Researcher: The target is a Mor transcription activator domain-containing protein, with this sequence: MSYIKANVVFPEELLKEIQKYVQGEMVYIPNSNGIRKEWGESSGNRAYLTGRNTEIRKKFVEGLSIDKLSSTFCLSIDSIKKIVYCNK

The starting nanobody, numbered sequentially along its chain, is: QVQLQESGGGLVQAGGSLRLSCAASGTTVSDNVMGWYRQAPGKQREWVAGIFIDGVTLYADFVKGRFTISRDNAKNTVFLQMNSLKPEDTAVYYCNRIPGSSDGTPDPWGKGTQVTVSS

Predicted complex (target, then binder):
């Protein structure tokens, strides 16, 4: 039997909304009508973003510039700054 | 003007421990990404450990659990606890903000603190 941690699957804003109704419990999420393959790619979005952001932080402290990080990860300068400076 | 002063280095036998300190003025360590770096003679400066504004710590692969970065916000100081030291750790150690000022201008490096590990 397997399960997926919510912080791996959901964007932070959505997870905060879900937490208004349920916390610390296992939840079955039924299939929606007309499930798209692109949504399957989106279901892994949190795990991808967490891994990407950790790599960005590591390359940043290793000396890559914000400009180089922006081009390497295809993110805006502002997005890179938010990741490495923690939205301060 | 930001000033970072490294201290705590010295001569130690392999397997020993040292605790490095980085006292900051002109900036607040908890508002910045802070890092420790080292440079051995004839080698390029390399990143050792970092602590992010949210408190997350990262380490270079060669650290392998031997070093711990921390900060004391009341003293405006960053530390590097170095355990199980090896001769390969011999270098001048520097701390710095990453990437320095809010406009992206790098801070100048300080004089660093020498760590020498004898076999």
């Amino acid at each position: 039997m397997s399960y997926i941690k919510a912080n791996v699957v959901f964007p932070e804003e959505l997870l905060k909304e879900i937490q208004k109704y349920v916390q610390g419990e296992m939840v079955y999420i039924p299939n929606s009508n007309g499930i798209r393959k692109e949504w399957g790619e989106s279901s892994g979005n949190r795990a991808y973003l967490t891994g990407r952001n950790t790599e960005i932080r590591k390359k940043f402290v290793e000396g890559l510039s914000i400009d180089k990080l922006s081009s390497t990860f295809c993110l805006s300068i502002d997005s890179i700054k938010k990741i490495v400076y923690c939205n301060k | 003007q930001v000033q970072l002063q490294e201290s705590g280095g010295g001569l130690v036998q392999a397997g020993g421990s040292l605790r490095l300190s980085c006292a900051a003025s002109g900036t607040t360590v908890s508002d910045n990404v802070m890092g420790w770096y080292r440079q051995a003679p004839g080698k390029q400066r390399e990143w050792v450990a970092g602590i992010f504004i949210d408190g997350v710590t990262l380490y270079a692969d060669f650290v392998k659990g031997r070093f711990t970065i921390s900060r004391d916000n009341a003293k405006n100081t960053v530390f590097l606890q170095m355990n199980s030291l090896k001769p390969e750790d011999t270098a001048v150690y520097y701390c710095n903000r990453i990437p320095g000022s809010s406009d992206g201008t790098p801070d100048p490096w300080g004089k660093g603190t020498q760590v020498t590990v004898s076999s």

Modeller: All structures and binding effects here are computed, and none has been tested experimentally.

Researcher: The first step changes the binder's aspartate 54 to phenylalanine, in CDR2. The aspartate forms a salt bridge with target Arg57 and rests against Cys86. What happens?

Modeller: Predicted affinity falls steeply, and the variant has no reliable binding pose. A neutral ring cannot pair with arginine's positive charge as a carboxylate does, which probably explains the loss.

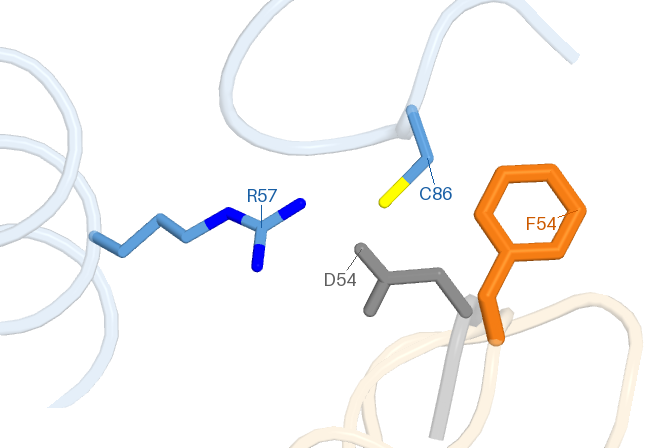
Aspartate 54 to phenylalanine, overlaid on the earlier pose, with the old side chain gray, the new one orange, and target Arg57 and Cys86 blue. Here and below, any dashes link polar atoms that lie close in one sampled model; the description keeps to bonds found in a majority of the models.

Researcher: What about phenylalanine 52 to valine, also in CDR2? The ring lies against target Arg57, Val61 and Val84.

Modeller: That scores far below the starting design, with no dependable placement. Valine is hydrophobic too, but likely too short to span this patch.

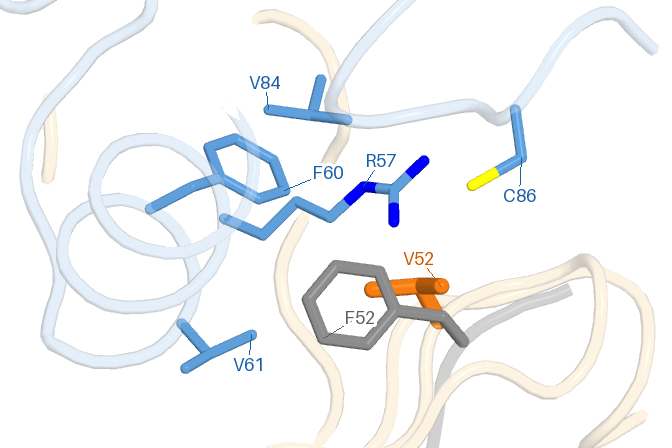
Phenylalanine 52 to valine, with target Arg57, Phe60, Val61 and Val84.

Researcher: Next come valine 33 to lysine in CDR1 and isoleucine 98 to arginine in CDR3. Both original residues touch target Phe60, and the isoleucine also meets Val61.

Modeller: Computed binding goes down sharply, and the pose is uncertain. Burying positive charges against a nonpolar surface is probably costly, though either replacement could be responsible.

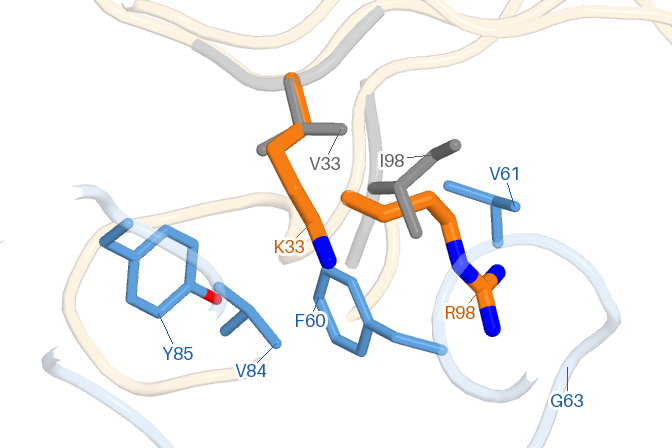
Valine 33 to lysine and isoleucine 98 to arginine, overlaid near target Phe60 and Val61.

Researcher: And leucine 58 to phenylalanine, in CDR2? The leucine sits against target Arg57 and Lys58.

Modeller: Predicted affinity rises, so this becomes the template, the design that further replacements build on. The ring keeps both contacts and reaches target Thr54, while binder Phe52 picks up target Phe60. Target Lys58 loses its contact with framework Trp47 and its salt bridge to binder Asp61, but broader coverage of the helix seems to outweigh that.

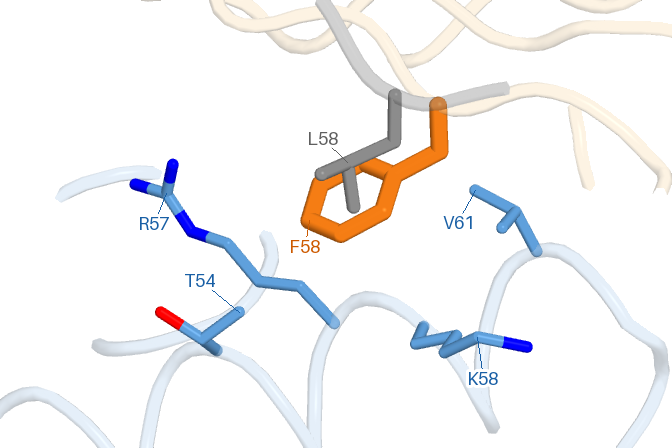
Leucine 58 to phenylalanine, with target Thr54, Arg57 and Lys58.

Researcher: Now valine 33 to leucine, with serine 101 to glutamine in CDR3. In this template the valine contacts target Phe60 and Tyr85, and the serine grazes Ile66 and Tyr85.

Modeller: The pair badly underperforms in silico, and no clear pose emerges. Leucine may crowd the target's aromatic rings, but its effect cannot be separated from the glutamine's.

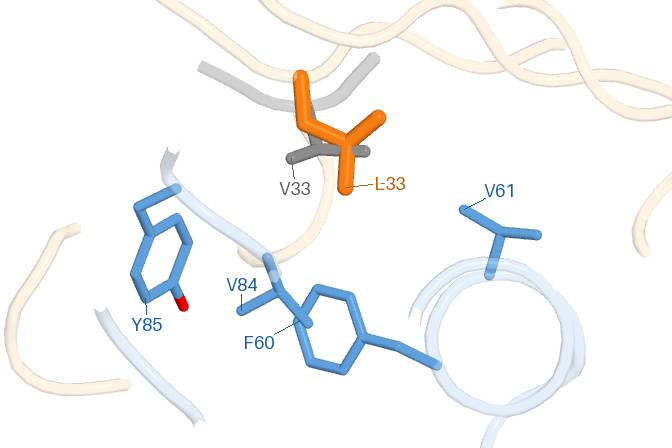
Valine 33 to leucine, with target Phe60 and Tyr85.

Researcher: What of phenylalanine 52 to tyrosine, with proline 99 to leucine in CDR3? The ring meets target Arg57, Phe60, Val61 and Val84; the proline brushes Phe60 and Tyr85.

Modeller: This scores far below the template and cannot be placed reliably. Tyrosine's hydroxyl might be buried without a hydrogen-bond partner, although this step alone cannot assign the blame.

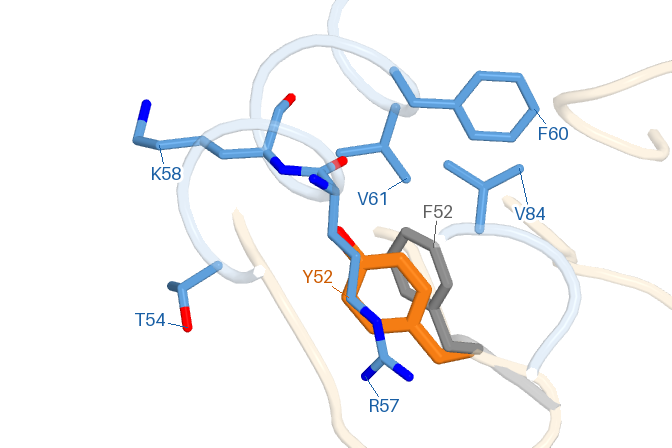
Phenylalanine 52 to tyrosine, overlaid near target Arg57, Phe60, Val61 and Val84.

Researcher: Take phenylalanine 52 to glycine, at that same patch, with glycine 100 to tyrosine. That CDR3 glycine lightly touches target Phe60, Ile66 and Tyr85.

Modeller: Together they are expected to reduce affinity greatly, and the pose is unresolved. Removing the ring probably leaves a cavity, while tyrosine may not fit where glycine sat.

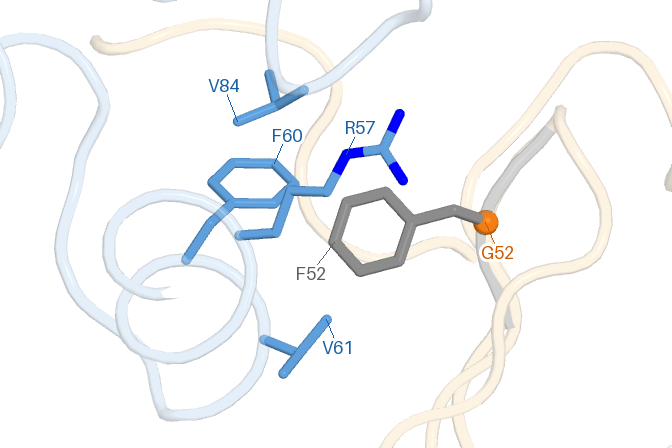
Phenylalanine 52 to glycine, overlaid near target Arg57, Phe60, Val61 and Val84.

Researcher: Suppose phenylalanine 52 to valine comes with serine 101 to arginine. The ring covers that patch, and the serine only skims target Ile66 and Tyr85.

Modeller: Computed binding goes down. Binder Val52 hardly reaches target Val61, while Arg101 lies against target Tyr85 and makes a backbone hydrogen bond with it. Those gains may partly offset the missing ring.

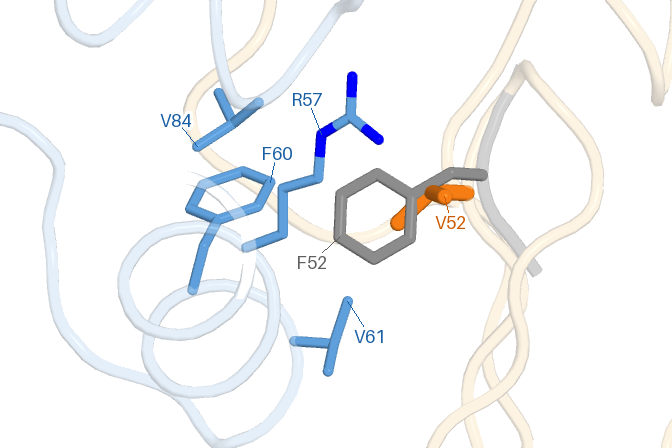
Phenylalanine 52 to valine, with target Arg57, Phe60, Val61 and Val84.

Researcher: How about aspartate 31 to glutamate in CDR1, plus aspartate 54 to glutamine? They form salt bridges with target Lys88 and Arg57 respectively, and Asp54 also touches target Cys86.

Modeller: Predicted affinity falls a long way, with no trustworthy pose. Glutamate keeps its charge but glutamine has none, so losing the Arg57 pairing is again a plausible cause.

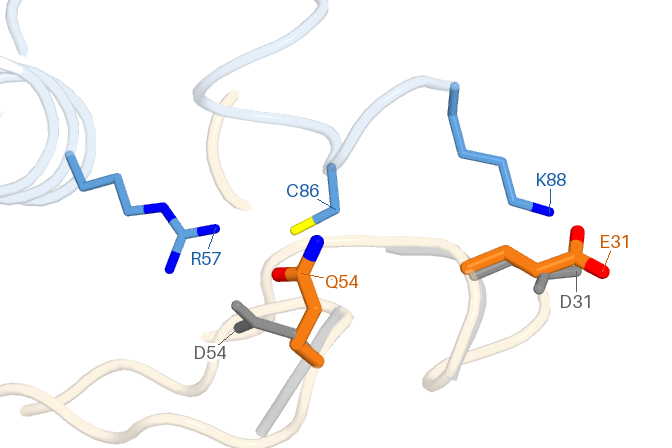
Aspartate 54 to glutamine and aspartate 31 to glutamate, overlaid near target Arg57, Cys86 and Lys88.

Researcher: Next is phenylalanine 52 to methionine, with proline 99 to leucine. The ring contacts target Arg57, Phe60, Val61 and Val84, and the proline just reaches Phe60 and Tyr85.

Modeller: This outperforms the template in silico, and both replacements carry forward. Met52 keeps target Arg57 and Val84, Leu99 stays marginal, and binder Trp47 gains a hydrogen bond to the backbone of target Val61. Leu99 also accompanied the tyrosine, so methionine is the better predicted fit of those two, perhaps because its flexible chain lets the surfaces settle together.

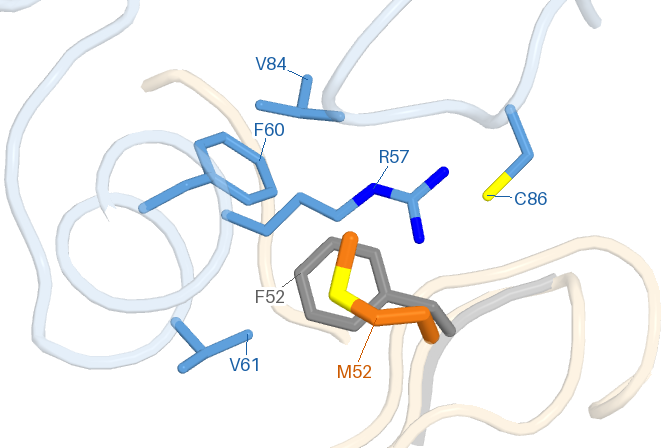
Phenylalanine 52 to methionine, with target Arg57, Val61 and Val84.

Researcher: And threonine 105 to isoleucine? This CDR3 residue has no consistent contact with the target.

Modeller: It scores level with the template and is not kept. Isoleucine makes no lasting contact either, which probably explains this, although binder Asp31 adds packing against target Lys88.

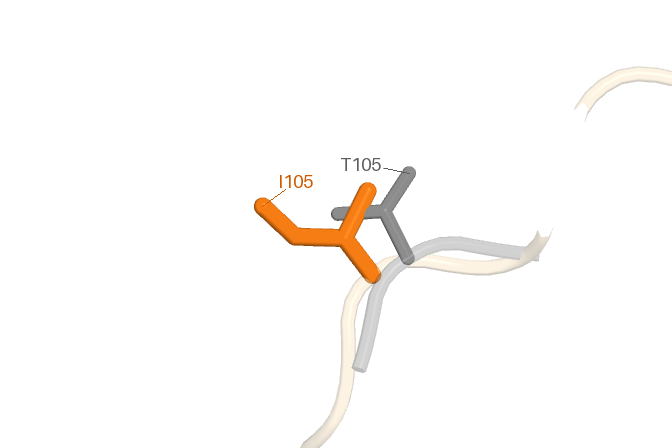
Threonine 105 to isoleucine, with no target residue near enough to show.

Researcher: Then valine 56 to aspartate in CDR2, with aspartate 107 to asparagine in CDR3. The valine grazes target Arg57, and residue 107 has no stable target partner.

Modeller: Computed binding goes up, making this the template. Asp56 joins binder Asp54 in salt-bridging target Arg57, while Asn107 remains unengaged. Nearby, binder Ile53 moves from target Lys88 to Asn87, Asp54 shifts its packing from target Cys86 to Lys88, and binder Asp31 loses its salt bridge. The added charge pair is the likeliest reason, though the asparagine may contribute.

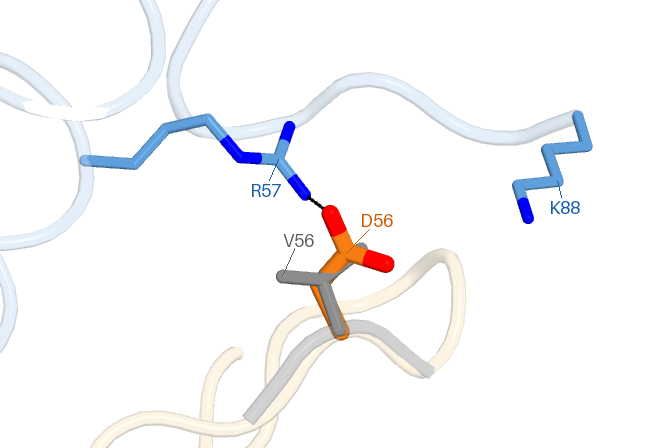
Valine 56 to aspartate, with target Arg57 and Lys88.

Researcher: What about phenylalanine 58 to isoleucine, with isoleucine 98 to leucine? The ring spans target Thr54, Arg57, Lys58 and Val61, and Ile98 meets target Phe60 and Val61.

Modeller: The variant scores far below the template. Ile58 misses target Thr54, while Leu98 keeps the same partners. Hydrogen bonds from binder Trp47 and Gly100 to the backbones of target Val61 and Ile66 disappear, suggesting that the altered shapes disturb how the binder sits.

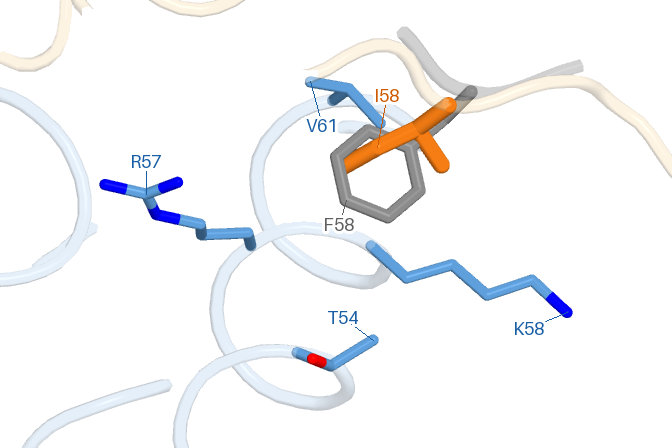
Phenylalanine 58 to isoleucine, with target Thr54, Arg57, Lys58 and Val61.

Researcher: And phenylalanine 58 to tryptophan, against the same helix, with glycine 100 to serine? The glycine makes that backbone bond to target Ile66.

Modeller: Predicted affinity falls sharply. Trp58 loses target Arg57, and Ser100 only brushes target Phe60 and Ile66, without the hydrogen bond. The larger ring may fit poorly, or the loop may need glycine's backbone freedom.

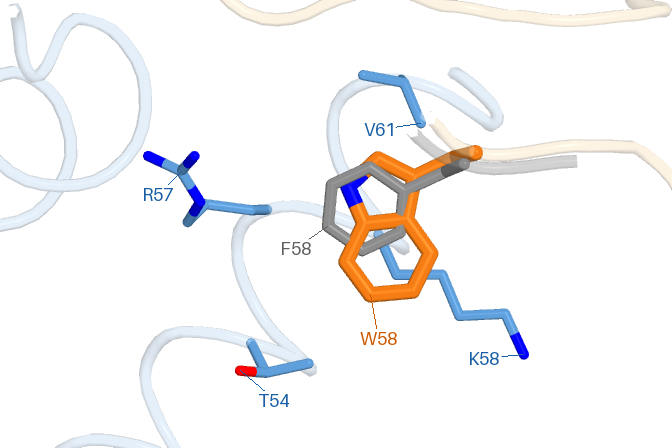
Phenylalanine 58 to tryptophan, with target Thr54, Arg57, Lys58 and Val61.

Researcher: Now isoleucine 53 to serine, in CDR2. The isoleucine rests on target Tyr85 and Asn87.

Modeller: This is expected to reduce affinity severely, and no convincing pose remains. Small, polar serine probably cannot replace the nonpolar surface that meets the tyrosine.

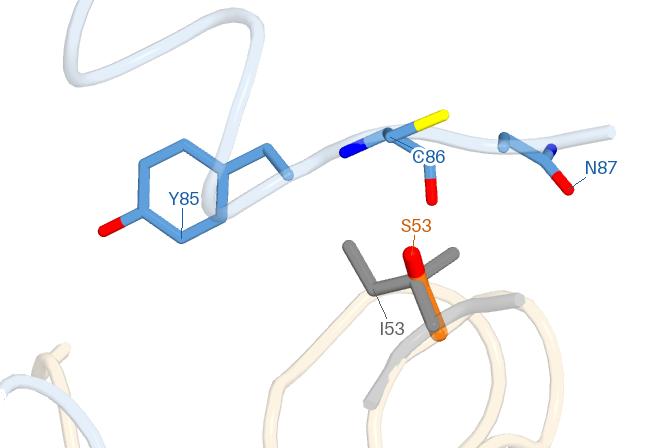
Isoleucine 53 to serine, overlaid near target Tyr85, Cys86 and Asn87.

Researcher: What of isoleucine 53 to valine, with phenylalanine 58 to leucine? The first touches target Tyr85 and Asn87, the second Thr54, Arg57, Lys58 and Val61.

Modeller: It underperforms in silico. Val53 keeps its partners and adds target Cys86, but Leu58 loses target Thr54, and binder Trp47 loses its hydrogen bond. The earlier comparison at position 58 points toward leucine as the cause, without clearing valine.

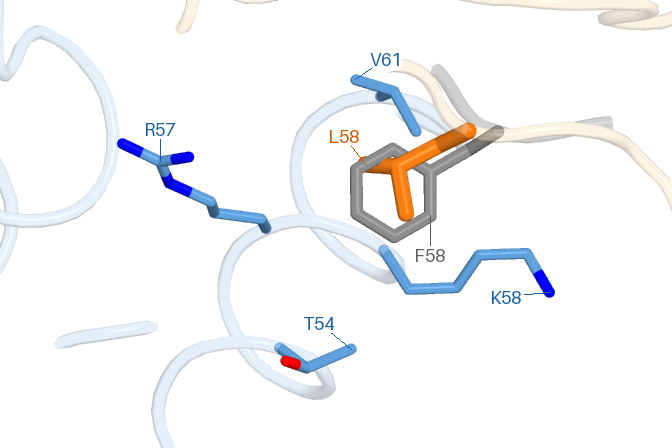
Phenylalanine 58 to leucine, with target Thr54, Arg57, Lys58 and Val61.

Researcher: Consider isoleucine 53 to glutamine, with aspartate 56 to tryptophan. One lies on target Tyr85 and Asn87, and the other pairs with Arg57.

Modeller: Computed binding goes down heavily, leaving the placement uncertain. A nonpolar side chain turns polar and a salt-bridging acid becomes a bulky ring; either could account for it.

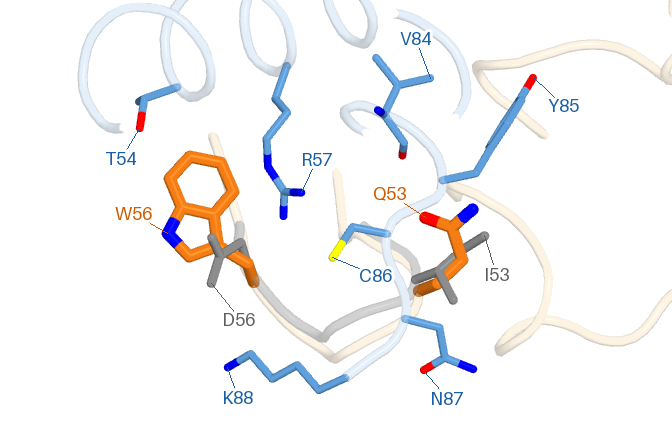
Isoleucine 53 to glutamine and aspartate 56 to tryptophan, overlaid near target Arg57, Tyr85 and Asn87.

Researcher: And isoleucine 53 to glycine alone, where the side chain meets target Tyr85 and Asn87?

Modeller: That scores far below the template. Glycine makes only a glancing contact with target Cys86, and binder Val33 loses target Tyr85. Isoleucine therefore seems to support neighbouring packing as well as its own.

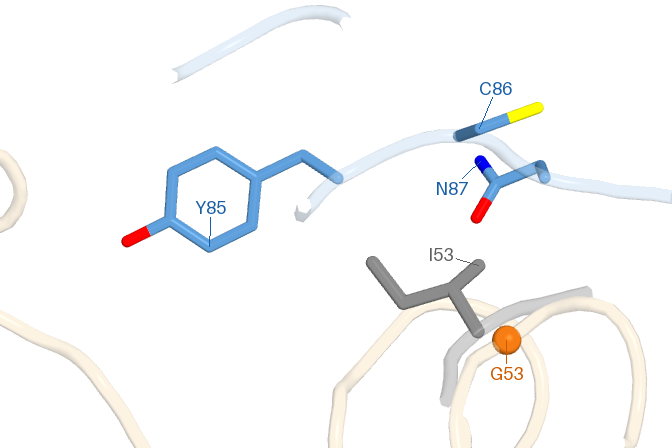
Isoleucine 53 to glycine, with target Tyr85, Cys86 and Asn87.

Researcher: How does methionine 52 to leucine fare? The methionine contacts target Arg57 and Val84.

Modeller: Predicted affinity is essentially unchanged, so methionine stays. Leucine keeps both contacts and adds target Val61, suggesting that either side chain has enough nonpolar reach.

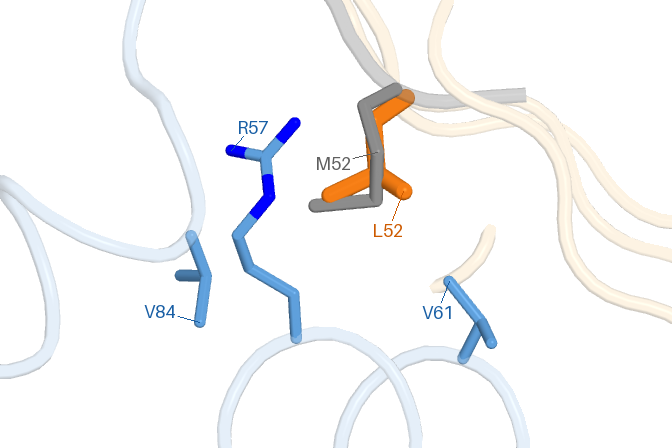
Methionine 52 to leucine, with target Arg57, Val61 and Val84.

Researcher: Which design is best overall?

Modeller: The one combining phenylalanine 52 to methionine, valine 56 to aspartate, leucine 58 to phenylalanine, proline 99 to leucine and aspartate 107 to asparagine. It scores far above the start, with a confidently predicted interface.

Its sequence is: QVQLQESGGGLVQAGGSLRLSCAASGTTVSDNVMGWYRQAPGKQREWVAGIMIDGDTFYADFVKGRFTISRDNAKNTVFLQMNSLKPEDTAVYYCNRILGSSDGTPNPWGKGTQVTVSS

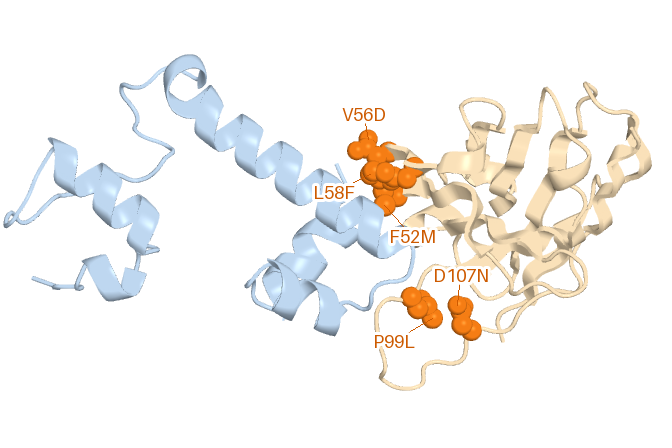
The final complex, with the target pale blue, the binder pale orange and side chains that differ from the start as orange spheres.

Researcher: So what does this target want from a binder?

Modeller: The predictions favor acidic side chains around target Arg57, supplied by binder Asp54 and Asp56, beside closely fitted nonpolar ones. At binder position 58 they favor phenylalanine, the only residue tried there that touches both target Thr54 and Arg57. Position 52 suits methionine or leucine against target Arg57 and Val84, and position 53 suits isoleucine against target Tyr85.

They also favor keeping binder Val33 and Ile98 over target Phe60, and the hydrogen bonds that binder Trp47, Asp54 and Gly100 make to the target backbone at Val61, Cys86 and Ile66. The clearest things to avoid are a short side chain at binder position 52, serine or glycine at 53, and loss of the acid at 54. Charges at 33 and 98, tyrosine at 52 and larger residues at 100 also look unfavorable, though that evidence comes only from paired replacements.